The target was the Gnk2-homologous domain-containing protein from Amygdaloideae.

Target sequence: MFYMWNVQEVDDPMPFNAKVKELLSGLSTKASSNPKFYATGELELSSSETLYALTQCTWDLSSSNCKKCLDNAISELPNCCDAKRGGRVVGGSCNFRYELYPIVDP

Starting nanobody sequence: EVQLVESGGGLVQAGGSLGLSCSASGLTSSILAMGWYRQAPGKQREFVARINRDGDTMYADTVKGRFTISRDNAKNTVYLQMNSLKPEDTAVYYCSSGTRSQKEYWGQGTLVTVSS

Modelled complex:
């Protein structure tokens, strides 16, 4: 697994990390049932900040294995991206990304 | 590069059956999954079915129980058996394939017309 992160941190890590996990976990389910194994979403954090994320699996996985791959990648958040304003975990068969700005070209 | 060629389209009566096939050529080792989409006149292209190299399948709800996708890995060919056909199944059926980078390849399509 490869990690990438924004070196900038949030001021209040506990609520932020929970929101990141919440959004990504929902997208894990959506991607695994989507015919393209891809999902994007957003979660409003405040009146001025929105969390944006995506999840993807390669097409050689079953739906259940896509879900497992993404959930395992999401479990790496404490090691990758604790309190970071952006992060990405890249595995061989799945990946996710989150940012505090829209992801236009994943 | 991957090239996809569909065959088997035609006219069939409602309640009838029809089989489609799609053969892949070129860089077929890069293909992770193959499948079918369809586009009815005036509508957006919609997902029908997909199968990966291990035989795992996915179907649109509108075709579950009526359509079956299968594959011959040695021939890089997928098949779509369509049973209990309805006029709503009338569409151009496109074969699709995808690679690890999620690049998609498409066939030219084959017309299926289901008459009442």
């Amino acid at each position: 697994m490869f990690y990438m992160w924004n070196v900038q941190e949030v001021d209040d890590p506990m609520p932020f990390n929970a929101k990141v996990k919440e959004l990504l976990s929902g997208l894990s389910t959506k991607a695994s049932s989507n015919p393209k194994f891809y999902a994007t979403g957003e979660l409003e954090l405040s009146s001025s900040e929105t969390l944006y994320a995506l999840t993807q699996c390669t097409w050689d996985l079953s739906s259940s294995n896509c879900k497992k791959c993404l959930d395992n990648a999401i479990s790496e958040l404490p090691n990758c991206c604790d309190a970071k304003r952006g992060g990405r975990v890249v595995g061989g068969s799945c990946n996710f990304r989150y940012e505090l700005y829209p992801i236009v070209d994943p | 590069e991957v090239q996809l060629v569909e065959s088997g389209g035609g006219l069939v009566q409602a309640g009838g059956s029809l089989g489609l096939s799609c053969s892949a050529s070129g860089l077929t080792s890069s293909i992770l999954a193959m499948g079918w989409y369809r586009q009815a006149p005036g509508k957006q292209r919609e997902f029908v079915a997909r199968i990966n190299r291990d035989g795992d399948t996915m179907y649109a709800d509108t075709v579950k129980g009526r359509f079956t996708i299968s594959r011959d890995n040695a021939k890089n060919t997928v098949y779509l058996q369509m049973n209990s056909l309805k006029p709503e199944d009338t569409a151009v059926y496109y074969c699709s394939s995808g690679t690890r980078s999620q690049k998609e390849y498409w066939g030219q399509g084959t017309l299926v017309t289901v008459s009442s």

All structures and binding outcomes described here were computed rather than measured.

## Mutant 1: Q102→Y

The CDR3 swap Q102→Y brought a gain in predicted affinity. The glutamine had offered only a hydrogen bond to the backbone of target C57. The tyrosine lay against target Q56, C57, T58 and N95 and hydrogen-bonded to N95 and the C94 backbone, so its broad ring probably covered this patch better. Elsewhere, binder R50 shifted from target F37 to W59, binder L32 from target W59 to T58, and binder D56 left target S62. This mutant became the reference, the design to build on and compare against.

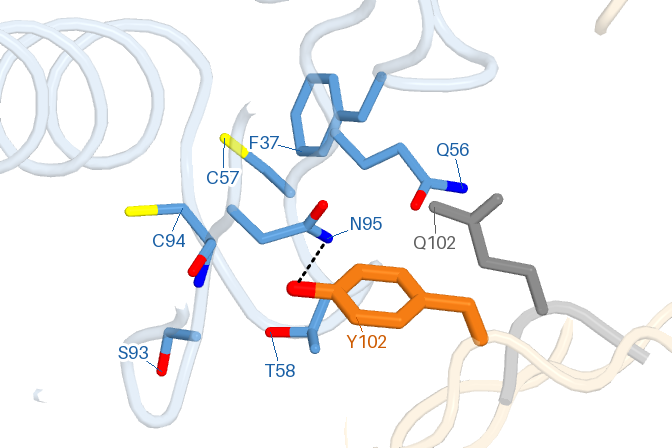
Q102→Y, with the old side chain in gray, the new one in orange and target residues, including Q56, C57, T58, C94 and N95, in blue. These views use one predicted model apiece and draw its polar contacts as dashes; the discussion ignores those that don't recur across predictions.

## Mutant 2: R100→M

Due to R100→M in CDR3, the modelled interaction was severely undermined. The arginine had formed a salt bridge with target D60 and hydrogen bonds to target S93 and the G92 backbone. Methionine, long but uncharged and unable to donate such bonds, found no lasting partner. Binder S96 and Y102 picked up other contacts, though Y102 lost its hydrogen bond to target N95. The reference kept its arginine.

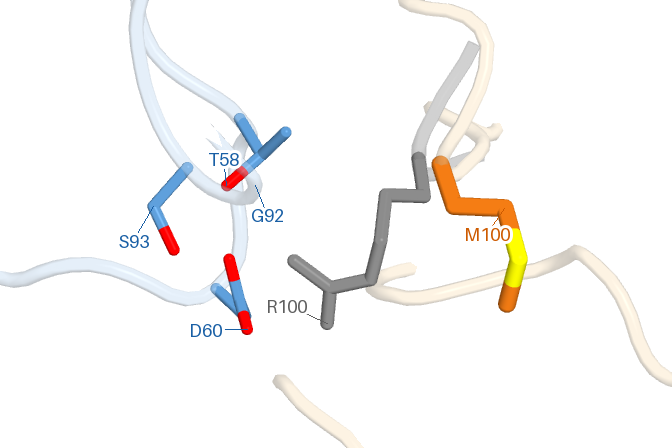
R100→M beside target T58, D60, G92 and S93.

## Mutant 3: L32→V/A33→I

Once L32→V/A33→I was introduced in CDR1, the nanobody was predicted to bind more tightly. The leucine had rested on target T58 and D60, whereas the valine sat on W59 and D60. Isoleucine kept alanine's contact with target W59, presumably offering the indole more hydrophobic surface. Among the adjustments nearby, binder N52 gained a hydrogen bond to the backbone of target L61. Neither swap was tested alone, and they entered the reference together.

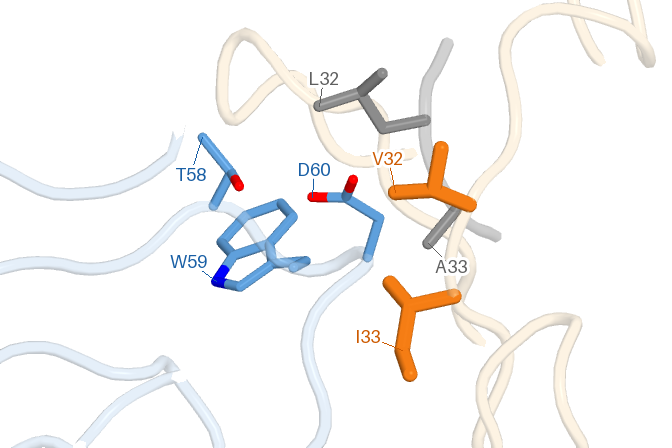
L32→V/A33→I with target T58, W59 and D60.

## Mutant 4: D56→N/G98→T

The D56→N/G98→T mutant showed a large loss of predicted affinity. In the reference, D56 in CDR2 lay against target S62, and G98 in CDR3 grazed target W59. The mutant could not be placed reliably on the target, leaving no new contacts to read. Either the lost charge or a branched side chain in place of glycine could have been responsible, and neither swap was kept.

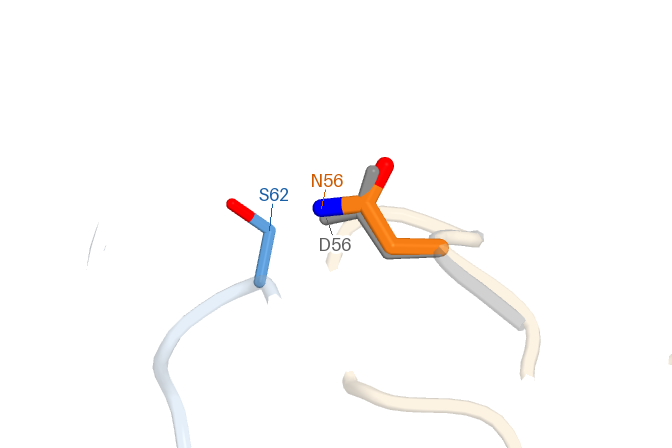
D56→N near target S62, with the mutant laid onto the reference pose.

## Mutant 5: R50→N/Y102→W

Owing to R50→N/Y102→W, the modelled interaction was reinforced. In CDR2, R50 had hydrogen-bonded to the backbone of target P35 and W59 and leaned on P35 and F37, while the shorter asparagine only brushed P35. Binder Y102 had by now settled along target Q56, C57, T58 and W59, with a hydrogen bond to the C57 backbone, and tryptophan did the same.

These contacts did not explain the gain. The larger ring may have covered the patch more fully, or removing arginine may have spared the cost of burying a charge. Both swaps were carried into the new reference.

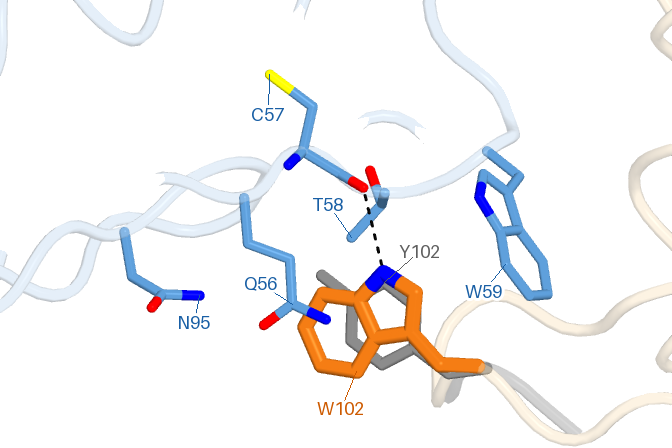
Y102→W with target Q56, C57, T58, W59 and N95.

## Mutant 6: R100→S

With R100→S in place, the nanobody was expected to bind far more loosely. The arginine had lain on target T58 and D60, paired with the D60 carboxylate and hydrogen-bonded to G92 and S93. Serine merely skimmed T58. It is polar, but it has no charge and apparently lacked the reach for those partners. The reference was unchanged.

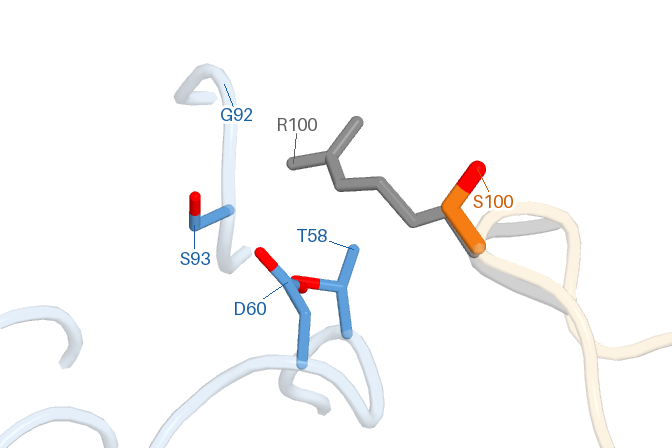
R100→S with target T58, D60, G92 and S93.

## Mutant 7: V32→Y/R100→S

The pair V32→Y/R100→S led to a steep fall in predicted affinity and was set aside. Binder V32 had sat on target W59 and D60, and binder R100 had bridged to that same aspartate, but the mutant gave no trustworthy complex. Since R100→S was already very damaging alone, all that could be said of the tyrosine was that it did not rescue the design.

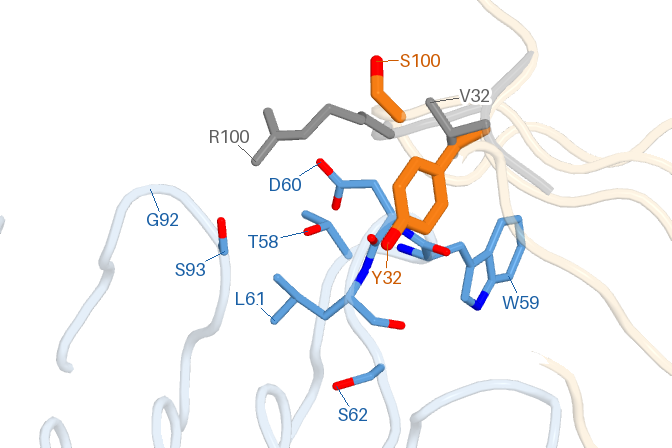
V32→Y/R100→S laid onto the reference pose, among target residues including W59, D60, G92 and S93.

## Mutant 8: R100→W

As a result of R100→W, the computed interaction was greatly weakened. Tryptophan made only glancing contact with target T58 and replaced none of arginine's bonds to target D60, G92 and S93. A large aromatic had now failed alongside methionine and serine, suggesting that the site needed a positive, hydrogen-bonding group on a long stalk. Arginine stayed.

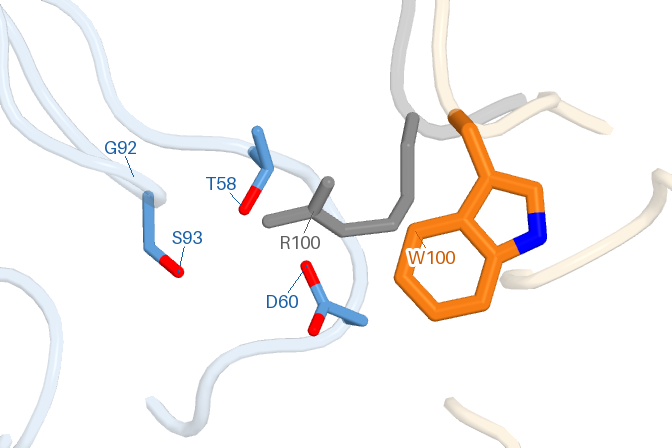
R100→W next to target T58, D60, G92 and S93.

## Mutant 9: N52→S/W102→G

Once it carried N52→S/W102→G, the nanobody was predicted to hold the target much more weakly. N52 in CDR2 had hydrogen-bonded to the backbone of target D60 and L61, whereas the shorter serine made no consistent contact. Glycine at binder position 102 gave up the indole's packing along target Q56 to W59, leaving a faint touch on W59. Either loss could have been costly, and both swaps were dropped.

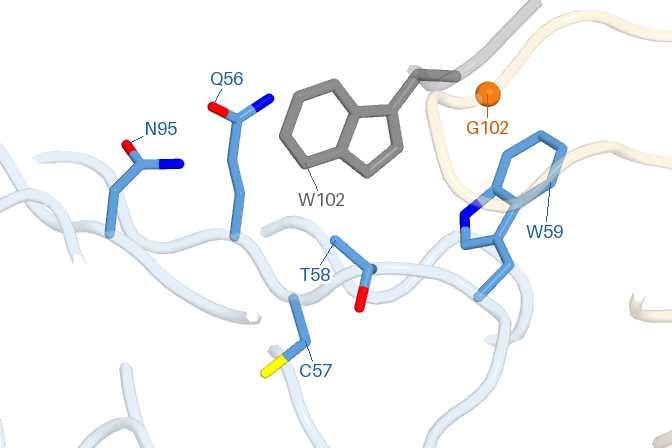
W102→G with target Q56, C57, T58, W59 and N95.

## Mutant 10: N52→R/E104→Y

The N52→R/E104→Y mutant lost heavily in predicted affinity. Binder N52 had held the target backbone at D60 and L61, while E104 in CDR3 had formed a salt bridge with target K36 and rested on W59. No dependable binding mode emerged for the mutant. Tyrosine cannot form that salt bridge, and arginine may have been too long for asparagine's place. The reference stood.

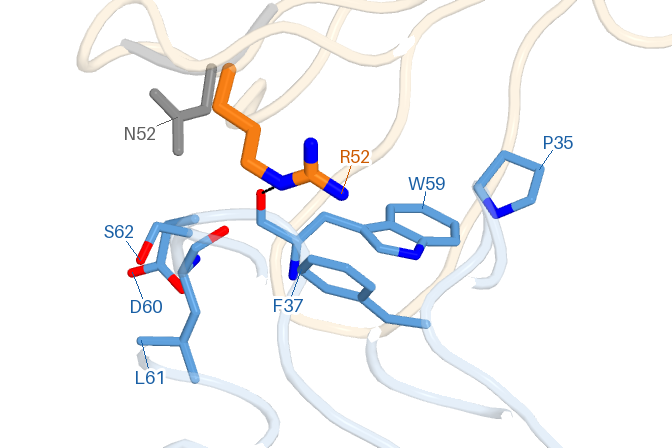
N52→R amid target P35, F37, W59, D60, L61 and S62.

## Mutant 11: G98→L/W102→N

Because of G98→L/W102→N, the predicted interaction was badly undermined. The mutant's placement was too uncertain to assign contacts. Asparagine would offer much less surface than the indole that had covered target Q56 to W59, and leucine added bulk where glycine had just reached W59. The effects could not be separated, and neither swap went forward.

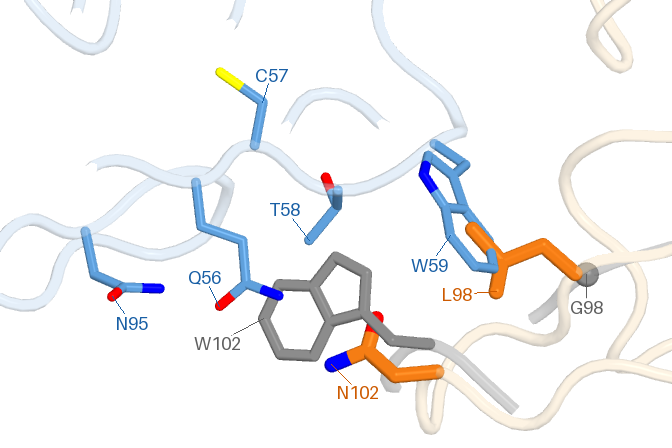
G98→L/W102→N laid onto the reference pose, with target Q56 to W59 and N95.

## Mutant 12: G98→R

After the single swap G98→R, the nanobody was expected to bind far less tightly. Although glycine had scarcely met target W59, replacing it was enough to leave the complex without a convincing model. There may have been no room for a large charged side chain, or CDR3 may have needed a backbone conformation that glycine adopts easily. The glycine was retained.

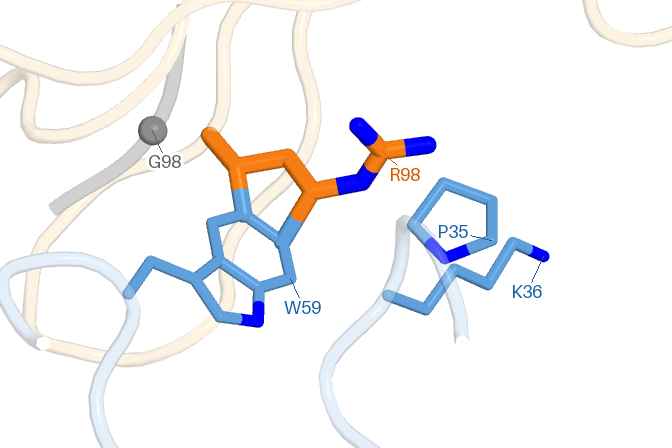
G98→R near target P35, K36 and W59.

## Mutant 13: I33→Y/T99→M

The combination I33→Y/T99→M produced a large drop in predicted affinity and was discarded. The tyrosine lay on target W59 as isoleucine had, and methionine in CDR3 skimmed W59 much like threonine. Binder N52, however, lost its hydrogen bond to the backbone of target L61. The bulkier ring may have nudged neighbouring CDR2, though so small a change in contacts hardly explained the size of the drop.

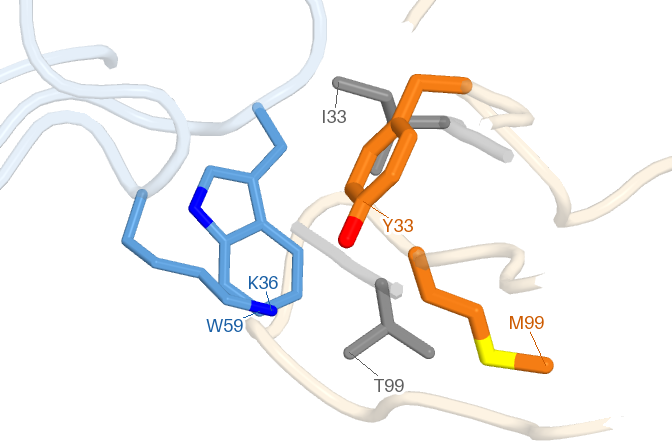
I33→Y/T99→M with target K36 and W59.

## Mutant 14: I33→D

Due to I33→D, the modelled interaction was sharply weakened. Isoleucine had presented a hydrocarbon surface to target W59, and with aspartate no reliable arrangement of the two proteins was found. A carboxylate is costly to strip of water and was probably a poor partner for the indole. The reference kept I33.

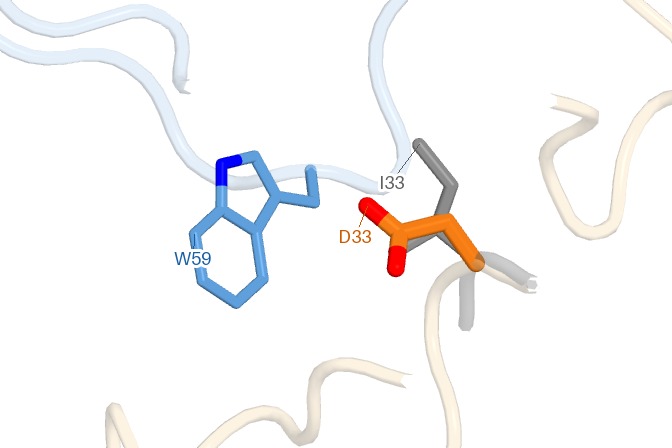
I33→D beside target W59, with the mutant laid onto the reference pose.

## Mutant 15: I33→M/G98→Y

With I33→M/G98→Y installed, the nanobody was predicted to bind much more loosely. Both original residues had met target W59, isoleucine closely and glycine lightly, but the mutant's position remained unresolved. Given the result of G98→R, the tyrosine was a plausible culprit, although methionine was never tested alone. Neither was retained.

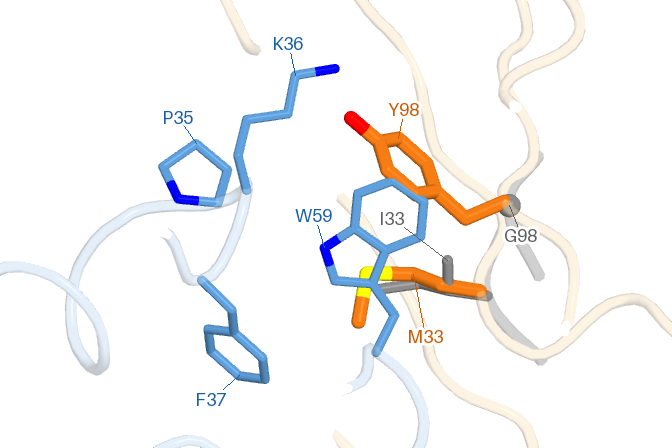
I33→M/G98→Y laid onto the reference pose, with target P35, K36, F37 and W59.

## Mutant 16: D56→E/R100→E

The D56→E/R100→E mutant suffered a major loss of predicted affinity and was not kept. It yielded no credible complex. In the reference geometry, glutamate at binder position 100 would face target D60, likely turning a salt bridge into repulsion. Any effect of lengthening binder D56, which had rested on target S62, could not be told apart.

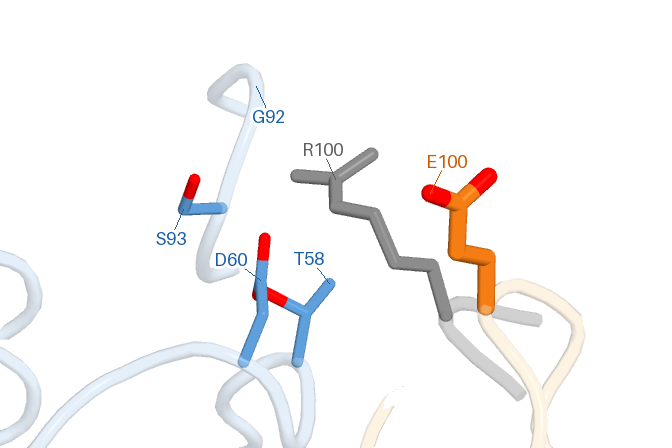
R100→E laid onto the reference pose, with target T58, D60, G92 and S93.

## Mutant 17: I33→W

Through I33→W alone, the computed interaction was strongly undermined. Tryptophan still lay against target W59, but the hydrogen bond from binder N52 to the target L61 backbone disappeared, as it had in the mutant carrying I33→Y. The repetition suggested that a large ring here disturbed the neighbouring fit even while keeping its own contact. Isoleucine remained in the reference.

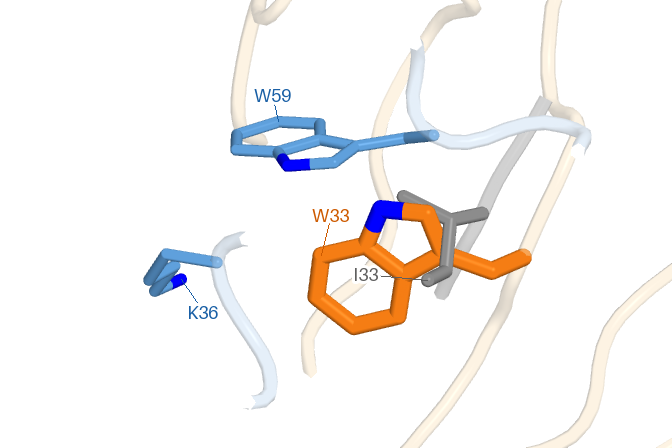
I33→W with target K36 and W59.

## Mutant 18: T99→W/W102→I

Once T99→W/W102→I was introduced, the nanobody was expected to grip the target far more weakly. Binder T99 had only brushed target W59, while binder W102 had spanned target Q56 to W59. The mutant could not be positioned with confidence. Isoleucine may have been a poor substitute for a flat ring, or the new tryptophan may have crowded the loop. Both swaps were left behind.

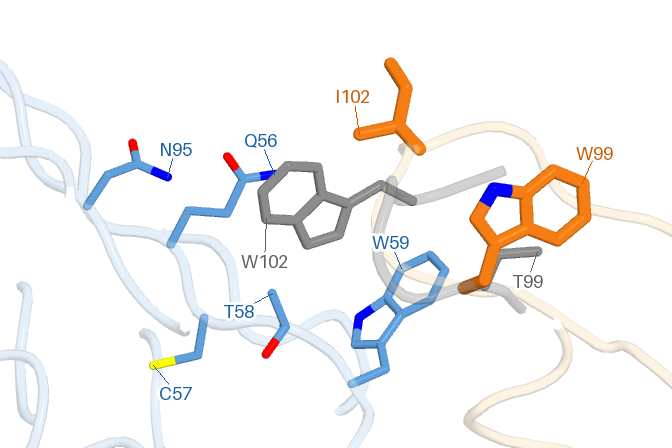
T99→W/W102→I laid onto the reference pose, with target Q56 to W59 and N95.

## Mutant 19: G98→W/W102→N

The swaps G98→W/W102→N gave a large loss in predicted affinity, with no dependable complex to inspect. Like G98→L/W102→N, they put bulk at the glycine beside target W59 while removing the ring that lay along target Q56 to W59. Either change could have spoiled the fit of CDR3, and the reference was unchanged.

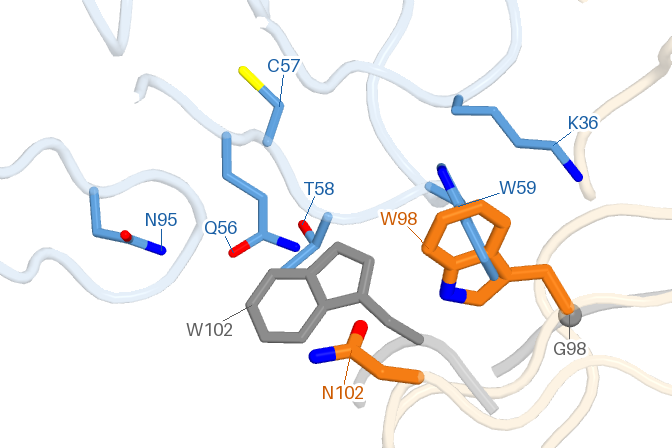
G98→W/W102→N laid onto the reference pose, with target K36, Q56 to W59 and N95.

## The final design

The best design was mutant 5, which differed from the starting nanobody by L32→V/A33→I/R50→N/Q102→W and was predicted to bind far better, with a confidently modelled interface.

Final sequence: EVQLVESGGGLVQAGGSLGLSCSASGLTSSIVIMGWYRQAPGKQREFVANINRDGDTMYADTVKGRFTISRDNAKNTVYLQMNSLKPEDTAVYYCSSGTRSWKEYWGQGTLVTVSS

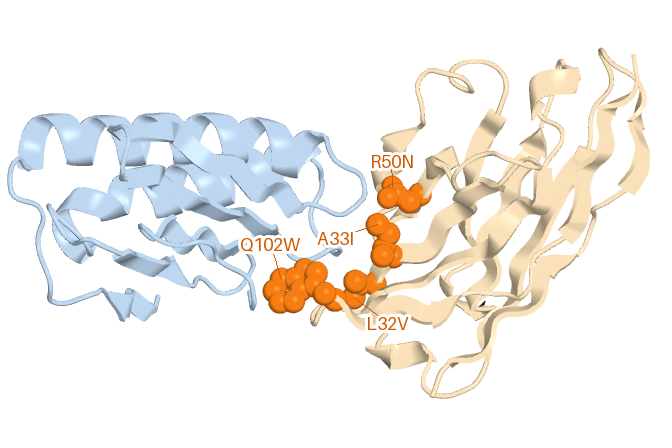
The whole final complex, with the target in pale blue, the binder in pale orange and the side chains that differ from the start as orange spheres.

## What this target wanted from a binder

The predictions favored a binder built around the target's Q56 to D60 stretch. They preferred a broad aromatic at binder position 102, lying along target Q56 to W59: tyrosine beat glutamine, and tryptophan did better still when paired with R50→N. At position 100 they favored arginine, which paired with target D60 and hydrogen-bonded to G92 and S93. Around target W59, they favored branched hydrophobic residues of moderate size at binder positions 32 and 33, and glycine at 98.

Around this core, binder N52 held the backbone of target D60 and L61, binder E104 and framework Y37 engaged target K36, binder F47 and M58 covered target P35, and binder D56 met target S62. None of these was changed alone, so the case for keeping them rested mainly on their modelled contacts.

The predictions argued most clearly against giving up the arginine at binder position 100, putting an acid or a large ring at 33, or adding a side chain at 98, where only arginine was tried alone. Every mutant that removed the aromatic at 102 also fared far worse, though always alongside another swap.